# Side-chain changes in a minibinder against a Paenibacillus DUF3168 protein

## The starting design

The starting design was a 76-residue minibinder that lay strand to strand against its target, a DUF3168 domain-containing protein from an unclassified Paenibacillus. All structures and outcomes were predicted rather than measured, and real binding may differ.

Target sequence: MKAIMPTQTALYNFLKGNATLISKVKGVFDEVPQDQAFPYVVFGEFTSTPYKTFGRGGENVEAVIWVCSRYKGFKEAIDIGGVITELLDGDVDTKLTIAGYEHVMTKYKSAQTQRDNDGTTRYAILTFDILVQKQ

Starting binder sequence: NKEFLRLVAKAVKGEKLSQEEKDALKEIIKSIAKEQGFNLSKEISMPIIKRGDRVFVVALSPSNIFVIEIDESLLQ

Modelled complex:
């Protein structure tokens, strides 16, 4: 639990600071404002579980990120989801600055597409494992 | 374990490990985990990540994560 807020804050700052992503979305949110224009990115559920270490205590923060789109079809959601995935699962060392924690690594876990109940909104739902250890 | 530290130091420097060295490193990591009460799968990946003066040896399997943190000063 302790690493969730610092990790979410780091993800927010990282995504908001990326010019390519920001050019493709109307915003990145924890809580989506009323009447927010599409497309946008919103944080889903974050789950923290300890992992076994030989060293300082470690947490795996599972982060869910939603891309929300009203483009007819999944192309826009998938394109934006791809940008986020390339940014976070970079070949080596995209380093997140996580207050109070050392960012060990980020691992892409999964992605899926989904439609809203009325079929007008398209989602790309991304899941990452973010391994951190106390400083 | 001097062999563990030697192999990690070699990898951190970017030197290529032989298959025998990779197999040895995997077995040492599994032994360390077992001493901590944790049985790793036969097949693991083991990315090694440097963050400042800390080195992380990350043992990944489909079901489990085990991380060994090393002060870089121990690798020389």
């Amino acid at each position: 639990m302790k690493a969730i807020m610092p990790t979410q804050t780091a993800l927010y700052n990282f995504l908001k600071g990326n010019a390519t992503l920001i050019s493709k979305v109307k915003g990145v949110f924890d809580e989506v404002p009323q009447d927010q224009a599409f497309p946008y990115v919103v944080f889903g559920e974050f789950t923290s579980t300890p992992y076994k270490t030989f060293g300082r205590g470690g947490e795996n923060v599972e982060a869910v990120i939603w891309v929300c789109s009203r483009y007819k079809g999944f192309k826009e959601a998938i394109d934006i989801g791809g940008v986020i995935t390339e940014l976070l699962d970079g070949d080596v060392d995209t380093k997140l600055t996580i207050a109070g924690y050392e960012h060990v690594m980020t691992k892409y876990k999964s992605a899926q597409t989904q439609r809203d109940n009325d079929g007008t909104t398209r989602y790309a739902i991304l899941t990452f494992d973010i391994l951190v250890q106390k400083q | 374990n001097k062999e563990f530290l030697r192999l990690v130091a070699k990898a951190v420097k970017g030197e290529k490990l032989s298959q025998e060295e990779k197999d040895a490193l995997k077995e040492i990591i599994k032994s360390i985990a077992k001493e901590q009460g944790f049985n790793l799968s036969k097949e693991i990946s083991m990315p090694i990540i440097k963050r400042g003066d800390r080195v992380f040896v990350v043992a990944l399997s489909p079901s489990n994560i085990f991380v060994i943190e090393i002060d870089e000063s121990l690798l020389q």

Target residues are labelled as such throughout; all others belong to the binder. On strand 3, V67 and E69 formed backbone hydrogen bonds with the target's K52–F54 stretch, while I65, F66 and I68 added side-chain packing. I32 and Q36 on helix 2 rested against target F54, and loop residue F38 against target K52. Strands 1 and 2 covered the target's E102–M105 stretch.

## Step 1: F38E, F66N and V67Q

With these changes, predicted affinity fell sharply. F38 and F66 had lain against target K52, F66 also against target T53, and V67 against target Y51. Making all three polar probably cost hydrophobic packing, although no reliable pose emerged to show this. The starting design was kept.

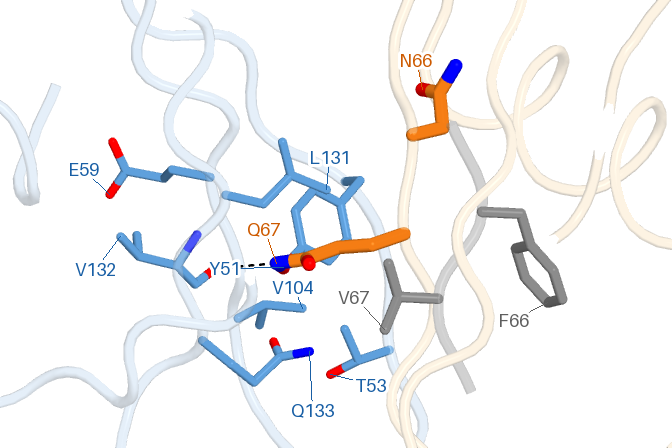
V67Q and F66N near target Y51, T53 and Q133, with old side chains gray, new ones orange and target residues blue. In every panel, a dashed line is a polar contact in that particular model; the description keeps to bonds found in a majority of the models.

## Step 2: F66A

Modelled binding after F66A moved neither clearly up nor down. The strand 3 ring had leaned on target K52 and T53, whereas alanine only grazed target K52. The ring therefore seemed dispensable, but the change was not adopted.

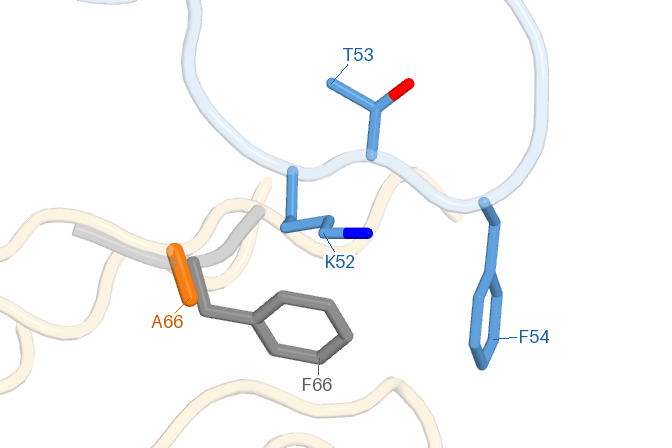
F66A beside target K52, T53 and F54.

## Step 3: F56K, V67Y and E69I

The prediction for this combination was a large loss of affinity. Strand 2 lost the F56 ring that had covered target E102, V104 and Q133, and strand 3 lost the E69 charge that had paired with target R56. Tyrosine also added bulk near target Y51. Without a dependable pose, no single cause stood out.

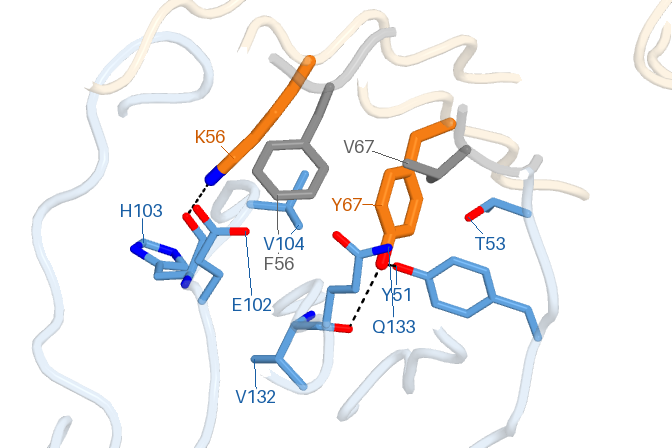
V67Y and F56K near target Y51, E102, V104 and Q133.

## Step 4: Q36F, R54K and F56M

Once these changes were introduced, the predicted interaction weakened, and the binder's placement became uncertain. Q36 had touched target F54, while lysine at position 54 of strand 2 preserved a positive charge that had sat near target R56. Flexible methionine may have substituted poorly for the flat F56 ring.

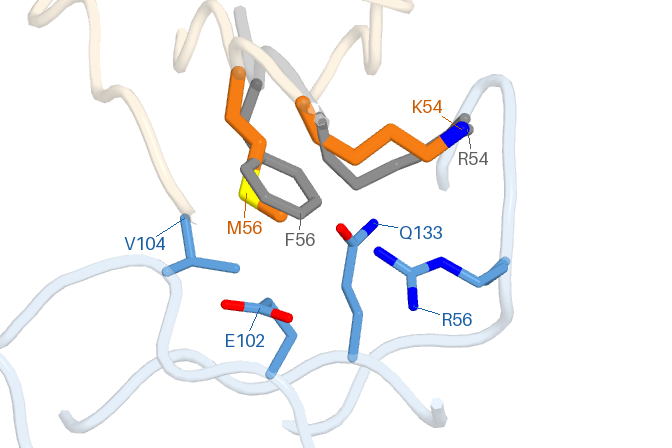
F56M and R54K near target R56, E102, V104 and Q133.

## Step 5: F56M, V58Y and E69D

In the modelled complex, this variant bound far less favorably than the starting design. Besides removing the F56 ring, it put a bulky tyrosine where V58 on strand 2 had met target M105 and shortened the acid that had reached target R56. The pose was too uncertain to interpret.

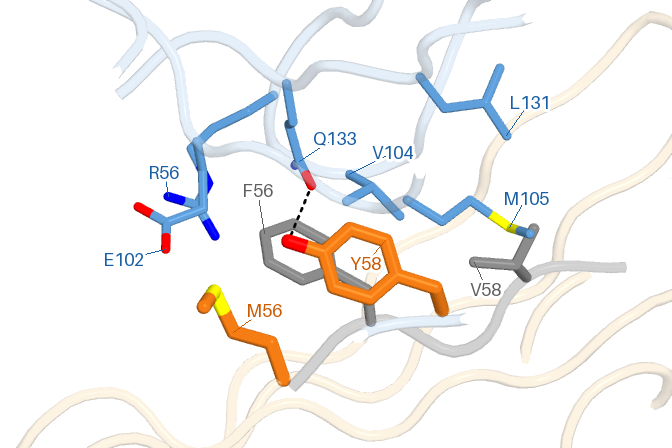
V58Y and F56M near target V104, M105, L131 and Q133.

## Step 6: Q36F, P47A and F56L

With this set, computed affinity dropped steeply and no convincing pose remained. Q36 had contacted target F54, and P47 on strand 1 target M105. Leucine kept position 56 hydrophobic but lacked the ring's broad face, one possible cause of the loss.

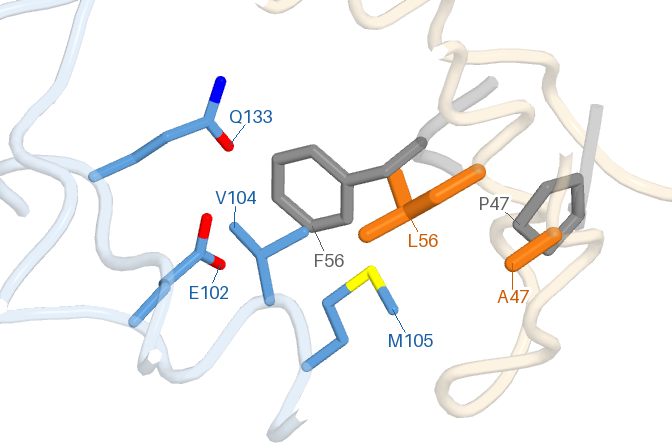
F56L and P47A near target E102, V104, M105 and Q133.

## Step 7: I32V, V67I and E69M

Per the model, binding after these changes moved downward from the starting design, with no trustworthy placement. I32V and V67I were conservative exchanges beside target F54 and Y51, respectively. E69M removed the carboxylate that had bonded to target R56 and Q133, a plausible but unproven cause.

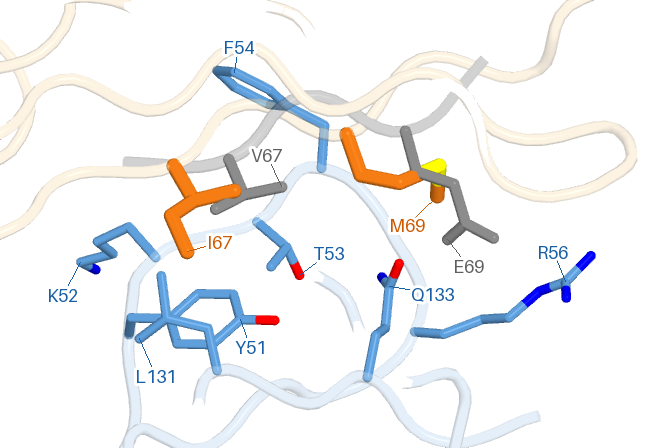
V67I and E69M near target Y51, F54, R56 and Q133.

## Step 8: R51F

For R51F, the expected result was a large loss of affinity. This strand 1 arginine had formed a salt bridge with target D93, lain against target K95 and E102, and hydrogen-bonded to the backbone of target H103 and V104. Phenylalanine can make none of those polar bonds, which probably explains why the binder could not be placed with confidence.

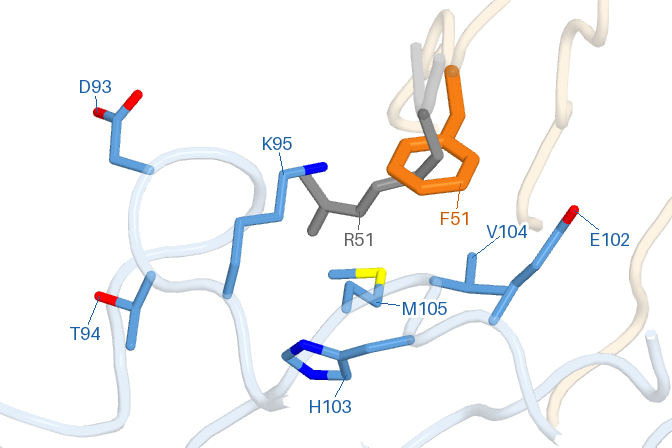
R51F near target D93, K95, H103 and V104.

## Step 9: R51A, F56H and I65A

Once these three changes were made, the modelled interaction weakened greatly and lacked a well-defined pose. The R51 side-chain bonds were again impossible, position 56 became more polar, and alanine truncated the I65 side chain that had touched target Y51, N60 and L131. Each could have contributed.

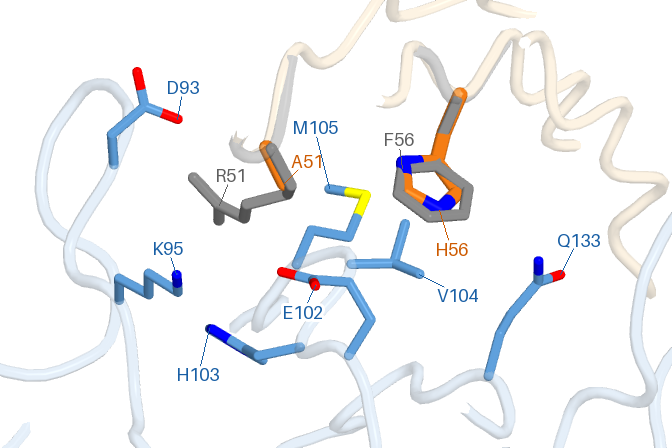
R51A and F56H, laid onto the earlier design's pose, near target D93, E102, V104 and Q133.

## Step 10: V58T

In the computed complex, the V58T variant bound about as favorably as the starting design, which was retained. Valine had rested on target M105; threonine only brushed target V104 and M105. The position appeared to tolerate a polar group of similar shape.

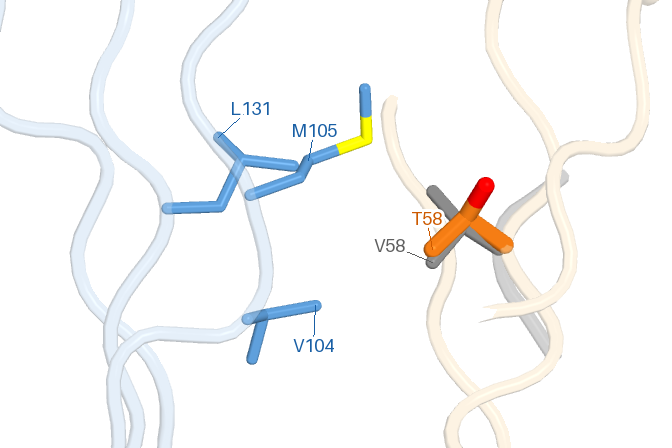
V58T beside target V104, M105 and L131.

## Step 11: D71E

With D71E, predicted affinity rose, and the variant became the best design so far. The change lengthened an acidic side chain on strand 3. Neither residue touched the target consistently, so the contacts did not explain the gain.

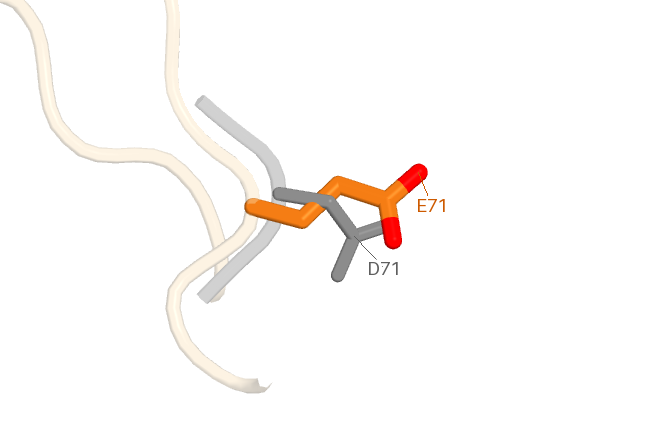
D71E, with no target residue close enough to be drawn.

## Step 12: F56I

Relative to the D71E design, modelled binding after F56I moved sharply downward. Isoleucine is hydrophobic but smaller and branched, and it left the pose unresolved. This single change suggested that the surface formed by target E102, V104 and Q133 needed a broad, flat side chain.

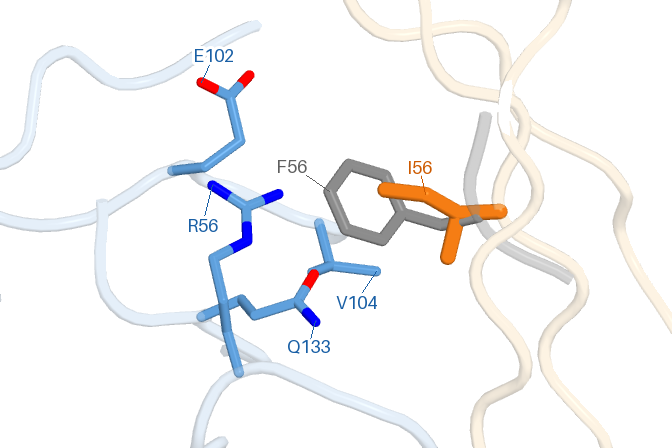
F56I near target E102, V104 and Q133.

## Step 13: P47Y

The prediction for P47Y was a gain in affinity, and the change was carried forward. Tyrosine kept proline's contact with target M105 and added a hydrogen bond to target K107. Its longer reach and polar tip apparently outweighed the loss of packing between binder L60 and target M105.

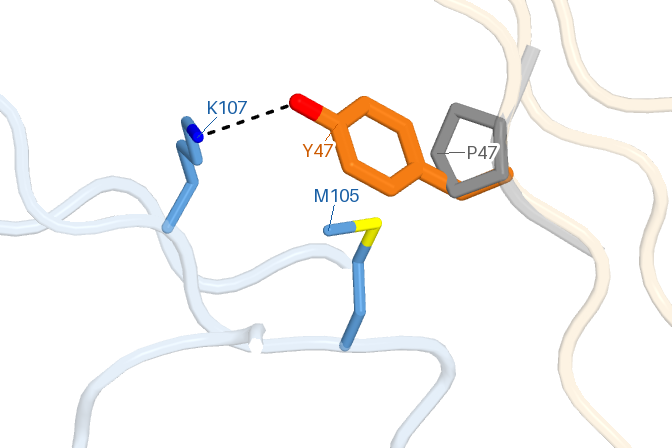
P47Y beside target M105 and K107.

## Step 14: F38H, I49Q and F56I

Once this set was introduced, the predicted interaction weakened severely, leaving no credible pose. More polar residues replaced F38, beside target K52, and I49, on strand 1 against target M105. F56I had been very damaging alone and may have sufficed here too.

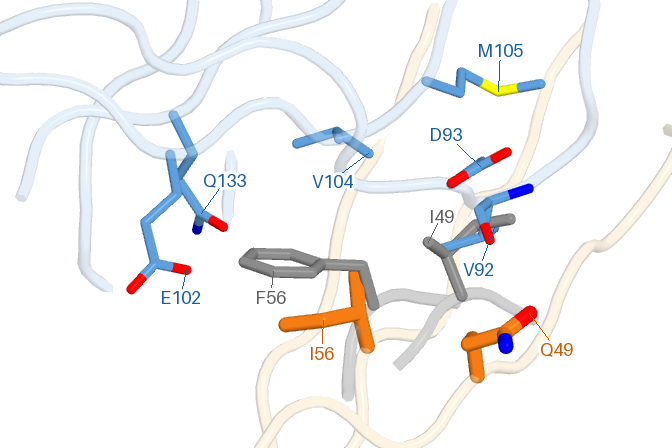
F56I and I49Q near target E102, V104, M105 and Q133.

## Step 15: Q36E, F38L and V67M

In the modelled complex, this variant bound more favorably than the best design so far and replaced it. E36 stayed against target F54 and gained a backbone hydrogen bond to target K52, which L38 still touched. The longer M67 kept the strand pairing and extended its packing from target Y51 to target T53 and Q133. Binder R54 also gained a salt bridge with target E102 and a hydrogen bond to target Q133. No one change could be credited.

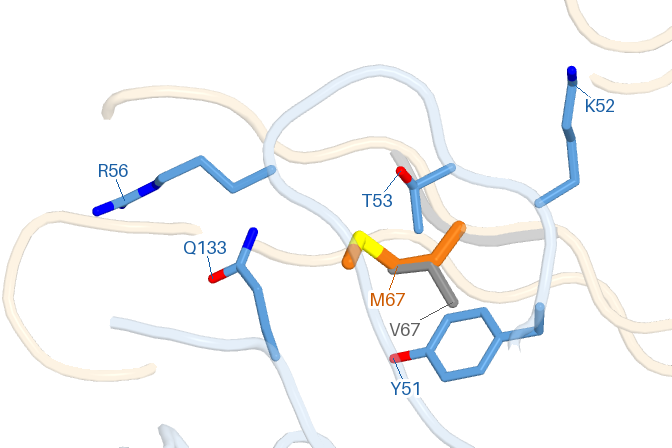
V67M near target Y51, K52, T53 and Q133.

## Step 16: M67V, E69D and I70L

With these changes, computed affinity rose, and all three were kept. The restored V67 gave up contact with target T53. The shorter D69 held its bonds to target F54 and Q133 but released target R56, which formed a salt bridge with E71 instead. L70, also on strand 3, made no lasting target contact. R54 exchanged its bonds to target E102 and Q133 for one to the target K134 backbone. The rearranged charge pairing may have helped, but the cause was not isolated.

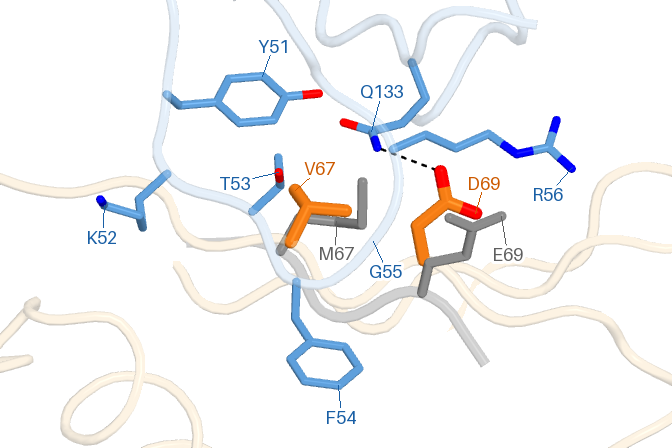
M67V and E69D near target Y51, F54, R56 and Q133.

## Step 17: F56H

Per the model, binding after F56H moved far below that of the best design so far. Histidine still touched target V104 and hydrogen-bonded to target E102, but no longer packed against target E102 or Q133. Target R56 also switched from binder E71 to D69. A new hydrogen bond apparently could not replace the larger nonpolar ring.

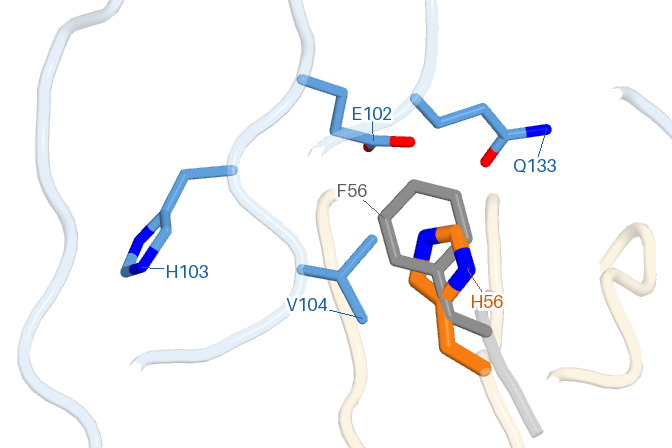
F56H near target E102, H103, V104 and Q133.

## Step 18: R54H, I65L and D69I

The expected effect of this combination was a large loss of affinity. L65 kept the same target partners as isoleucine, but H54 lost the bond to the target K134 backbone and scarcely reached target R56. I69 retained its backbone pairing and leaned on target R56 without bonding to target Q133, and the E71 salt bridge disappeared. The lost polar bonds offered a likely explanation.

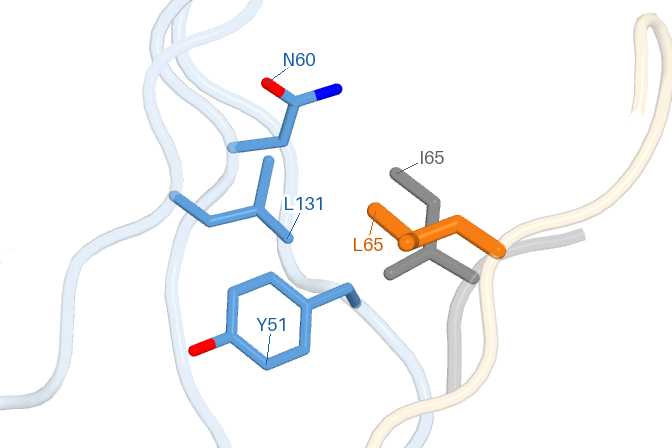
I65L beside target Y51, N60 and L131.

## The final design: Q36E, F38L, P47Y, E69D, I70L and D71E

The step 16 design was the best overall. Its interface was modelled with confidence, and it was predicted to bind far better than the starting design.

Final binder sequence: NKEFLRLVAKAVKGEKLSQEEKDALKEIIKSIAKEEGLNLSKEISMYIIKRGDRVFVVALSPSNIFVIDLEESLLQ

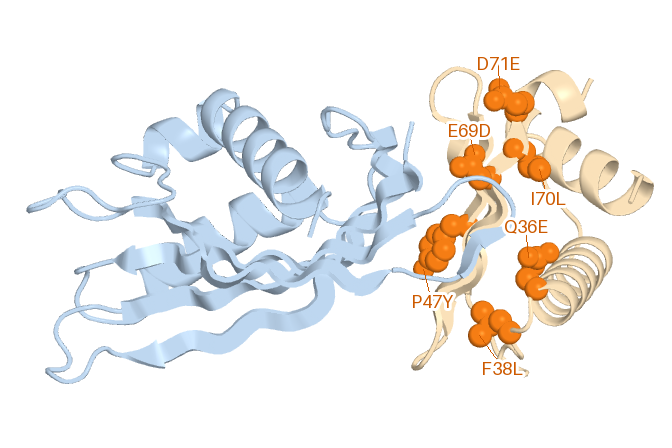
The final complex, with the target pale blue, the binder pale orange and side chains that differ from the start as orange spheres.

The predictions favored a binder that paired its backbone at positions 67 and 69 with target K52 and F54, with hydrophobic residues such as I32, I65 and I68 packed alongside. The clearest side-chain requirements were phenylalanine at 56, over target V104, and arginine at 51, bonding to the neighboring target backbone. Tyrosine at 47, reaching target K107, and glutamate at 71 each helped alone. The favored designs also held an acid at 69 and valine or methionine at 67, whereas position 66 tolerated alanine and 58 tolerated threonine.

The predictions argued against a smaller or more polar residue at 56 and a nonpolar one at 51. They also disfavored removing the acid at 69, although that evidence came only from combined changes.